# Side-chain substitutions in a minibinder against a methyltransferase PUA-like domain

The target was the rRNA small subunit methyltransferase F RNA-binding PUA-like domain-containing protein from Thermodesulfobacteriota.

Target sequence: MPKKKQVKKIHKEAKWPRVTSFEERDEVLSFWEERFGIPKNAFSGYLLLSTSKNYWLFVEPPEIKPLQGLKVQTVGLLFTRRVSRWLKPTSTALQRFGHLATKNIIDLTPAELDRLRREKKISFSAQIEEGYVILRCEQKVWGCGLYAKESLISFLP

Starting binder sequence: QEVEEDSDDNFVFRLEREGGNVNLSAFLNSSAFSSRAPLKLYFLRVRVDEDDADEALELLRKFFQALAESMRQ

All structures and effects on binding were computed, not measured.

## The binder's loop and adjoining strand

The mutant Y42T/F43L/D49P/F64L came out far behind the starting design, the initial reference, in the prediction. In the reference, binder Tyr42 rested on target Val59, and binder Phe43 lay against target Thr74 while hydrogen-bonding through its backbone to target Gly76. Binder Asp49 and Phe64 had no persistent target contacts. Proline in a strand could have disturbed the fold, but the mutant could not be placed reliably on the target and the cause remained open.

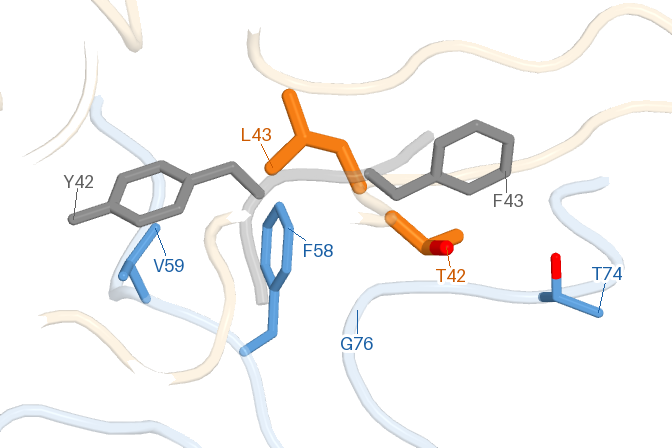
Binder substitutions F43L and Y42T near target Phe58, Val59, Thr74 and Gly76, with old side chains in gray, new ones in orange and target residues in blue. Throughout, dashed lines are the polar contacts of just the one model drawn; the text counts only contacts that most of the models share.

R45S with L60G was predicted to impair binding severely. Binder Arg45 had paired its backbone with target Gln73 and Thr74 and made a further hydrogen bond to Gln73, whereas binder Leu60 only grazed target Leu67 and Leu70. No dependable binding mode emerged. Shortening the arginine or placing flexible glycine in a helix could each have contributed.

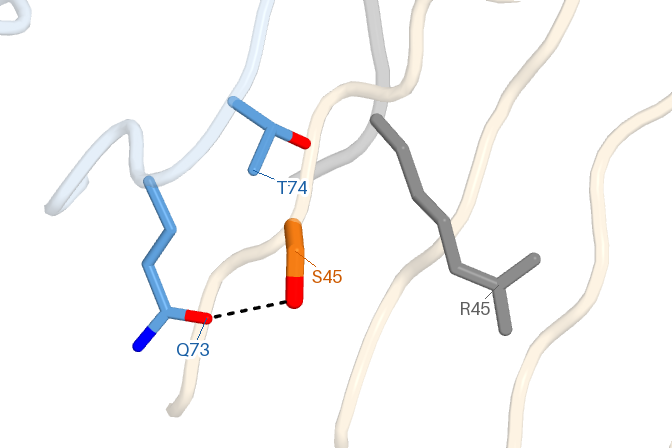
Binder substitution R45S beside target Gln73 and Thr74.

Combining P38W, L41F, D52L and A66V left the mutant behind in the prediction. Binder Trp38 lost the proline's contact with target Arg96. Binder Phe41 kept the leucine's contacts with target Tyr46, Leu57 and Leu77 and reached Phe97, but lost the backbone hydrogen bond to target Val59. Binder Leu52 and Val66 gained packing on target Lys9 and Pro62, respectively. The added hydrophobic contact apparently did not offset a poorer fit of the loop.

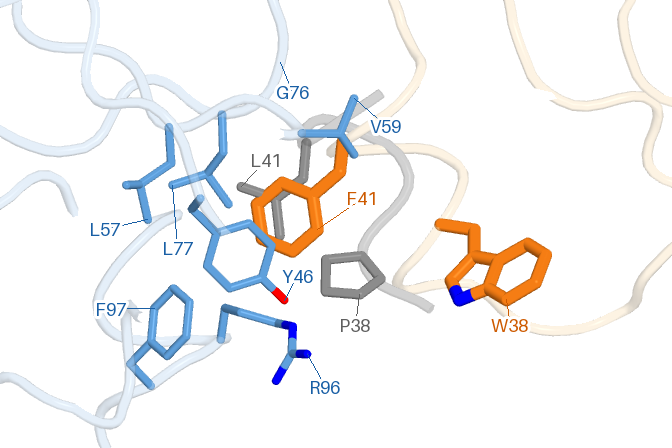
Binder substitutions L41F and P38W with target Tyr46, Leu57, Val59, Leu77, Arg96 and Phe97.

L41A with Y42S was predicted to improve binding, and this mutant became the reference. Binder Ala41 gave up target Leu57 and Leu77 but kept the Tyr46 contact and the backbone bond to Val59. Binder Ser42 only brushed target Phe58 and Val59. In the binder's helix, Leu67, Ser70 and Met71 gained contacts with target Pro61, Pro62 and Val59, respectively. Smaller loop residues may have let the helix settle closer, although the two substitutions were not separated.

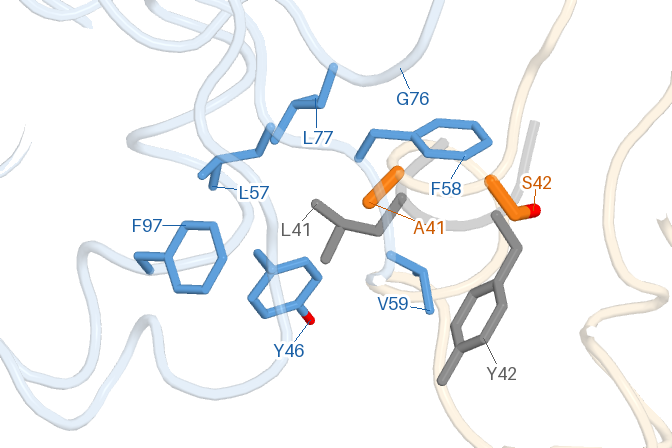
Binder substitutions L41A and Y42S with target Tyr46, Leu57, Phe58, Val59 and Leu77.

## Helix contacts and the edges of the interface

The V48A/L67R mutant fell far behind in the prediction. Binder Val48 had made only marginal contact with target Leu70, while binder Leu67 sat on target Val59 and Pro61. A charged arginine would plausibly suit that nonpolar patch poorly, but the mutant's placement was too uncertain to confirm this.

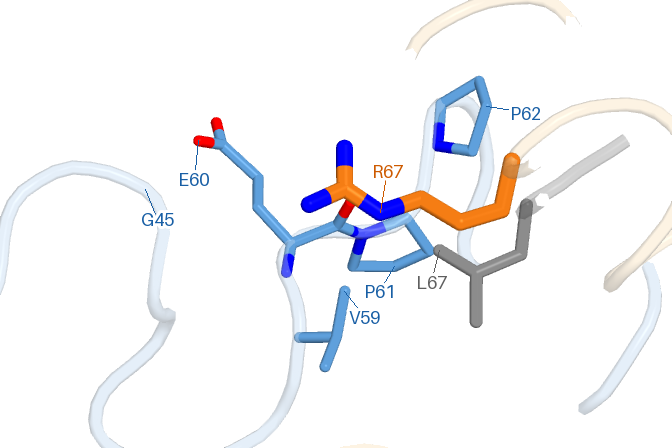
Binder substitution L67R near target Val59, Glu60, Pro61 and Pro62.

P38R left predicted binding essentially unchanged and was not kept. Binder Pro38 had no persistent contact in this reference, and arginine reached target Tyr46. Binder Ala37 and Ala41 also picked up target Phe97 and Phe58, respectively, yet the extra contacts brought no evident benefit.

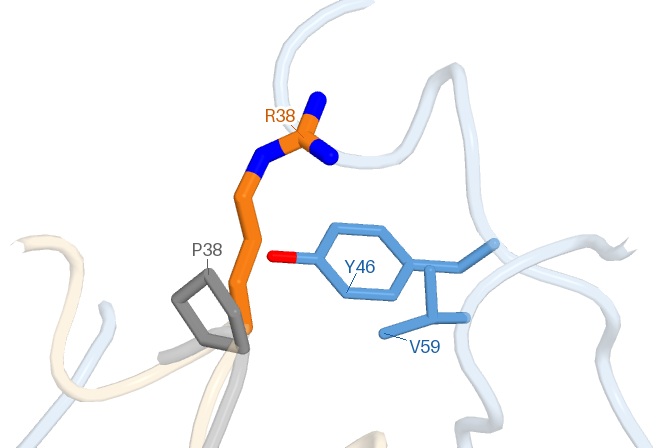
Binder substitution P38R near target Tyr46 and Val59.

Together, P38W, R47E, V48L and L60I were predicted to impair binding greatly. Binder Trp38 gained contacts with target Tyr46 and Val59. Binder Glu47 preserved the arginine's backbone bond to target Lys71, adding a salt bridge to that lysine and a hydrogen bond to target Gln73. Binder Leu48 still only skimmed target Leu70, and binder residue 60 shifted from target Leu67 to Leu70. These mostly favorable-looking contacts did not explain the result.

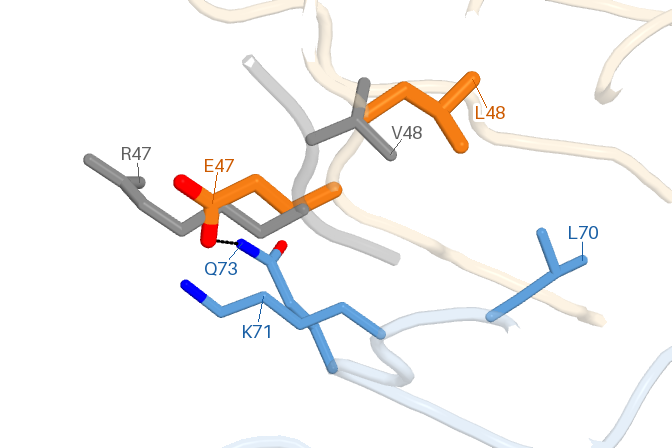
Binder substitutions R47E and V48L beside target Leu70, Lys71 and Gln73.

The D51G/A66D mutant was about level with the reference in the prediction and was set aside. Binder Gly51 lost a faint contact with target Lys5, and binder Asp66, like alanine, stayed at the fringe of target Pro62. Both positions appeared peripheral.

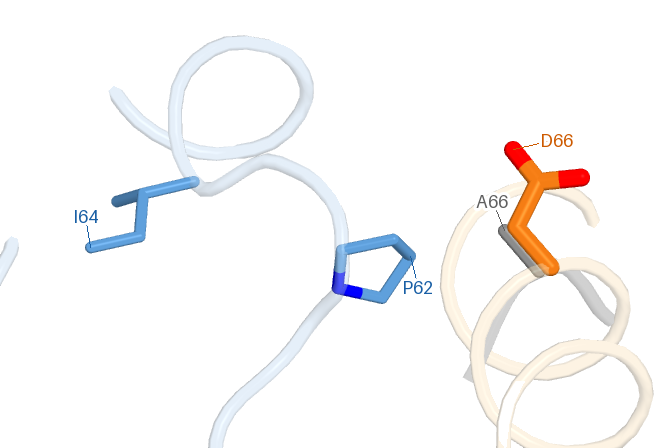
Binder substitution A66D near target Pro62 and Ile64.

## Loop and strand along target residues 71–77

K40E came out ahead in the prediction and was carried forward. Binder Lys40 had simply packed against target Leu77. Glutamate kept that contact, added a backbone hydrogen bond to Leu77 and formed a salt bridge with target Arg96. Binder Ala37 and Pro38 also gained contacts with target Tyr46 and Phe97, respectively. Replacing a positive charge with a negative one beside the arginine probably helped seat the loop.

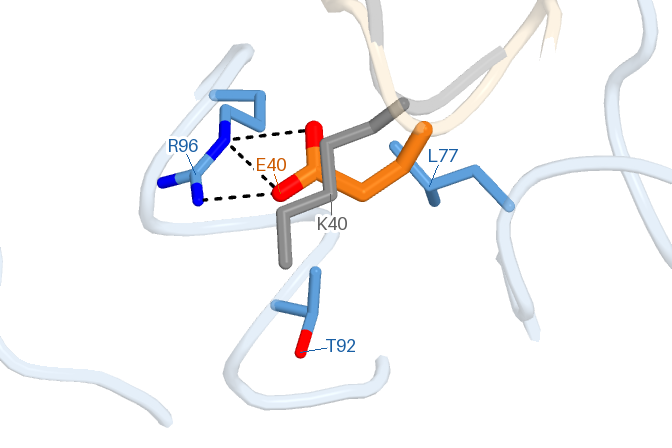
Binder substitution K40E with target Leu77, Thr92 and Arg96.

On its own, R45S was predicted to impair binding sharply, leaving no reliable bound arrangement. Binder Arg45 had lain against target Gln73 while pairing its backbone with Gln73 and Thr74. Serine can make the same backbone bonds, so the long side chain probably supported this pairing or the binder's own fold. This substitution could also have sufficed to set back R45S/L60G.

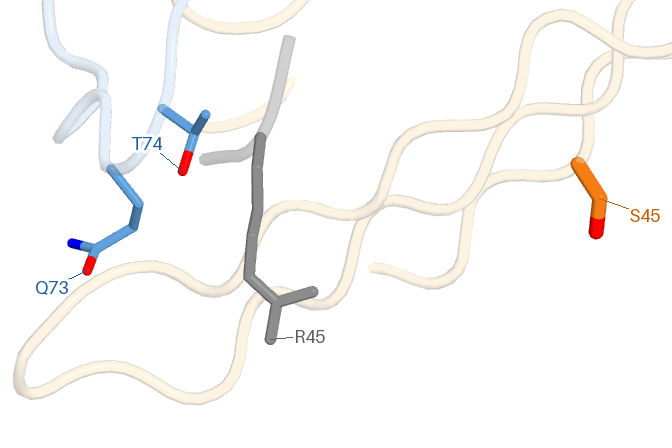
Binder substitution R45S, overlaid on the earlier design's pose, beside target Gln73 and Thr74.

The prediction put E40I/A41H/F43W/L59Y far behind the reference. Isoleucine at binder position 40 could not keep the salt bridge to target Arg96, and larger rings replaced binder Ala41 and Phe43, whose backbones had bonded to target Val59 and Gly76. Binder Leu59 had been only loosely against target Leu67 and Leu70. Lost charge pairing and crowding were plausible causes, but no trustworthy complex was obtained.

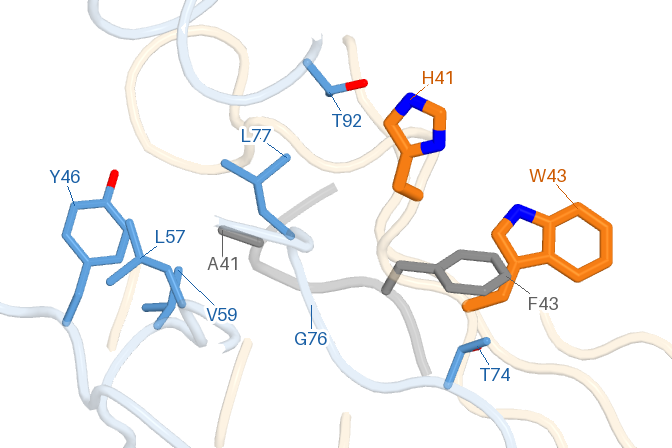
Binder substitutions F43W and A41H with target Tyr46, Leu57, Val59, Thr74, Gly76 and Leu77.

L44I with V48A was predicted to impair binding. Binder residue 44 moved from target Val75 to Trp16 and Phe58, and binder Ala48 lost the valine's light touch on target Leu70. Binder Phe63 gained target Ile64, but binder Pro38 lost target Leu77 and Phe97. The rearrangement could not be assigned to either substitution.

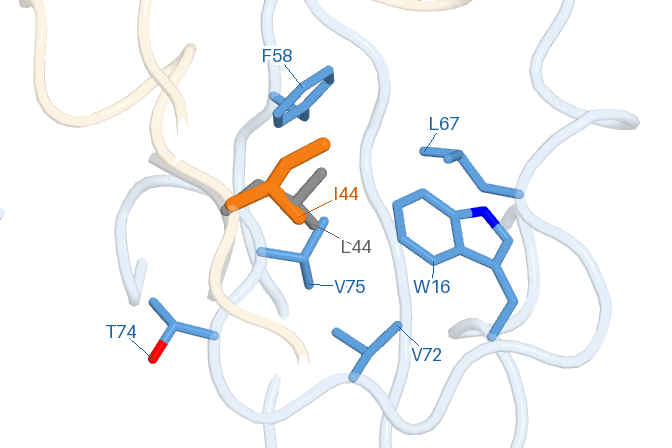
Binder substitution L44I with target Trp16, Phe58 and Val75.

## Around the target loop at residues 66–70

L59R with A66R made little difference to predicted binding, so the reference stood. Unlike the loosely placed leucine, binder Arg59 hydrogen-bonded to the backbone of target Pro66 and Gln68 and packed on target Leu70. Binder Arg66 stayed marginal, near target Pro62 and Pro66. Contact with target Leu67 passed from binder Leu60 to Leu44, and the new bonds yielded no net gain.

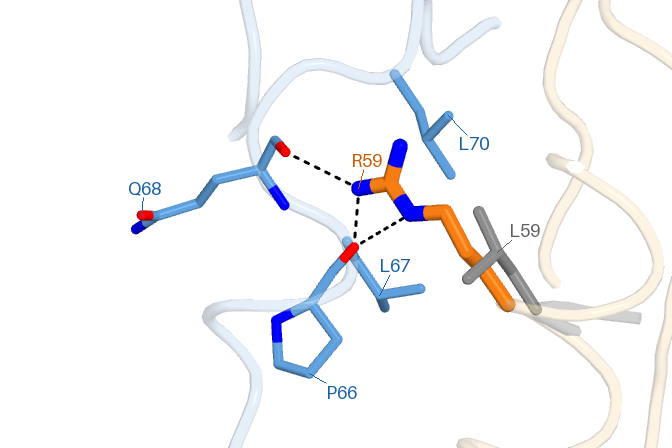
Binder substitution L59R with target Pro66, Leu67, Gln68 and Leu70.

A large predicted impairment of binding followed E40M/L44H/R47I/L60K. Methionine removed the charge that had paired with target Arg96, and isoleucine replaced binder Arg47, which had lain along target Gln73. Polar residues took the place of binder Leu44 and Leu60, which had covered target Val75 and Leu67. Any of these could have been costly, and the binding mode was left unresolved.

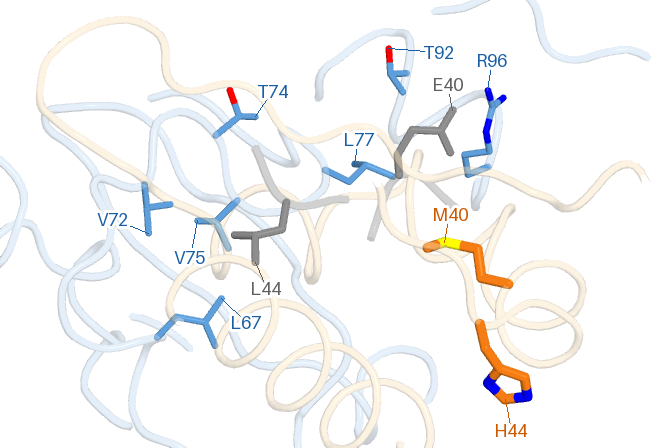
Binder substitutions E40M and L44H, overlaid on the earlier design's pose, with target Val75, Leu77 and Arg96.

The F13I/F43L/L44I/L59R mutant came out ahead in the prediction and replaced the reference. Binder residue 13 remained away from the target. Binder Leu43 preserved the phenylalanine's contact with target Thr74 and backbone bond to Gly76, while binder Ile44 exchanged target Val75 for Phe58. Binder Arg59 again bonded to the backbone of target Pro66 and Gln68, now packing on both Leu67 and Leu70. Binder Arg45 shifted its packing from target Gln73 to Thr74, and binder Phe63 gained target Ile64. F43L, L44I and L59R had each appeared in mutants that did not advance, so the gain may have depended on the combination or on F13I.

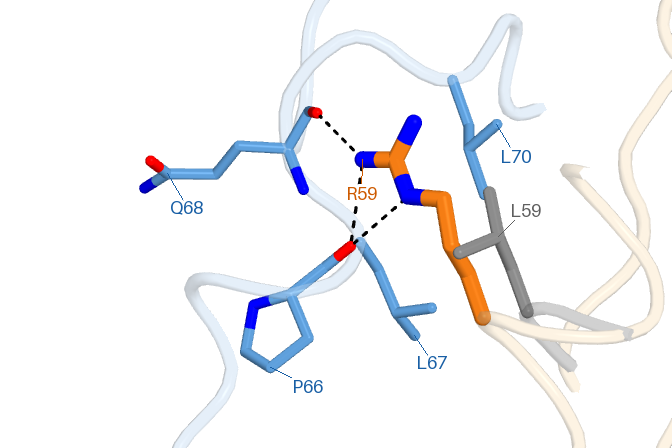
Binder substitution L59R beside target Pro66, Leu67, Gln68 and Leu70.

## The loop near target Tyr46

Predicted binding was about the same with A37I, which was not adopted. Binder Ile37 kept the alanine's contact with target Tyr46 and added Val59, while binder Phe63 lost target Ile64. Extra bulk here offered no apparent advantage.

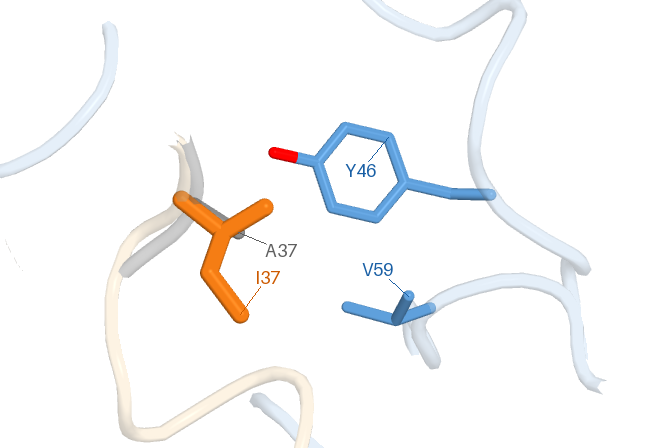
Binder substitution A37I near target Tyr46 and Val59.

## The resulting complex

The best design carried F13I, K40E, L41A, Y42S, F43L, L44I and L59R. It came out far ahead of the starting design in the prediction, with a confidently modelled interface.

Final binder sequence: QEVEEDSDDNFVIRLEREGGNVNLSAFLNSSAFSSRAPLEASLIRVRVDEDDADEALERLRKFFQALAESMRQ

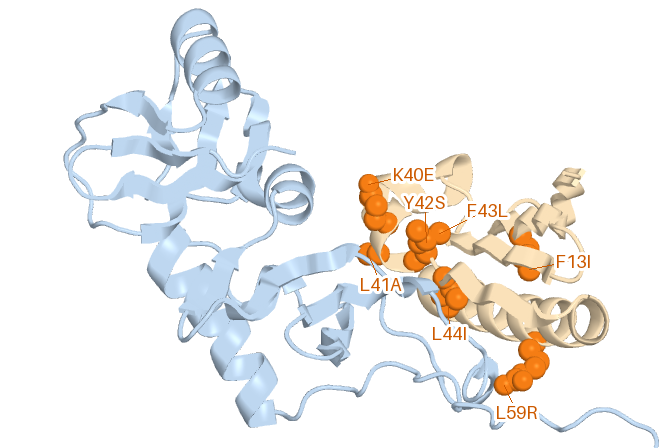
The final complex, with the target in pale blue, the binder in pale orange and side chains that differ from the start as orange spheres.

## What the predictions favored

The predictions favored a binder loop and strand paired by backbone hydrogen bonds with target Val59, Lys71, Gln73, Thr74, Gly76 and Leu77. The clearest side-chain preferences, each shown by a single substitution, were glutamate over lysine at binder position 40, facing target Arg96, and arginine over serine at 45, over target Gln73 and Thr74. Small residues at binder positions 41 and 42 were favored as a pair.

Nonpolar binder residues supplied much of the remaining modelled interface: Pro38 near target Tyr46 and Phe97, Leu43 on Thr74, Ile44 on Phe58, and Val46 on Leu70 to Val72. The binder's helix placed Leu60, Phe63, Leu67 and Met71 over target Phe58, Val59, Pro61, Ile64 and Leu67. Binder Arg59 suited the exposed backbone of target Pro66 and Gln68, although its individual benefit was unproven.

On the weaker evidence of combined substitutions, the predictions argued against tryptophan at binder position 38, rings at 41, loss of the acid at 40, replacement of Arg47 or Val48, and polar or charged residues at 44, 60 and 67. Additional contacts at the rim did not in themselves improve predicted binding.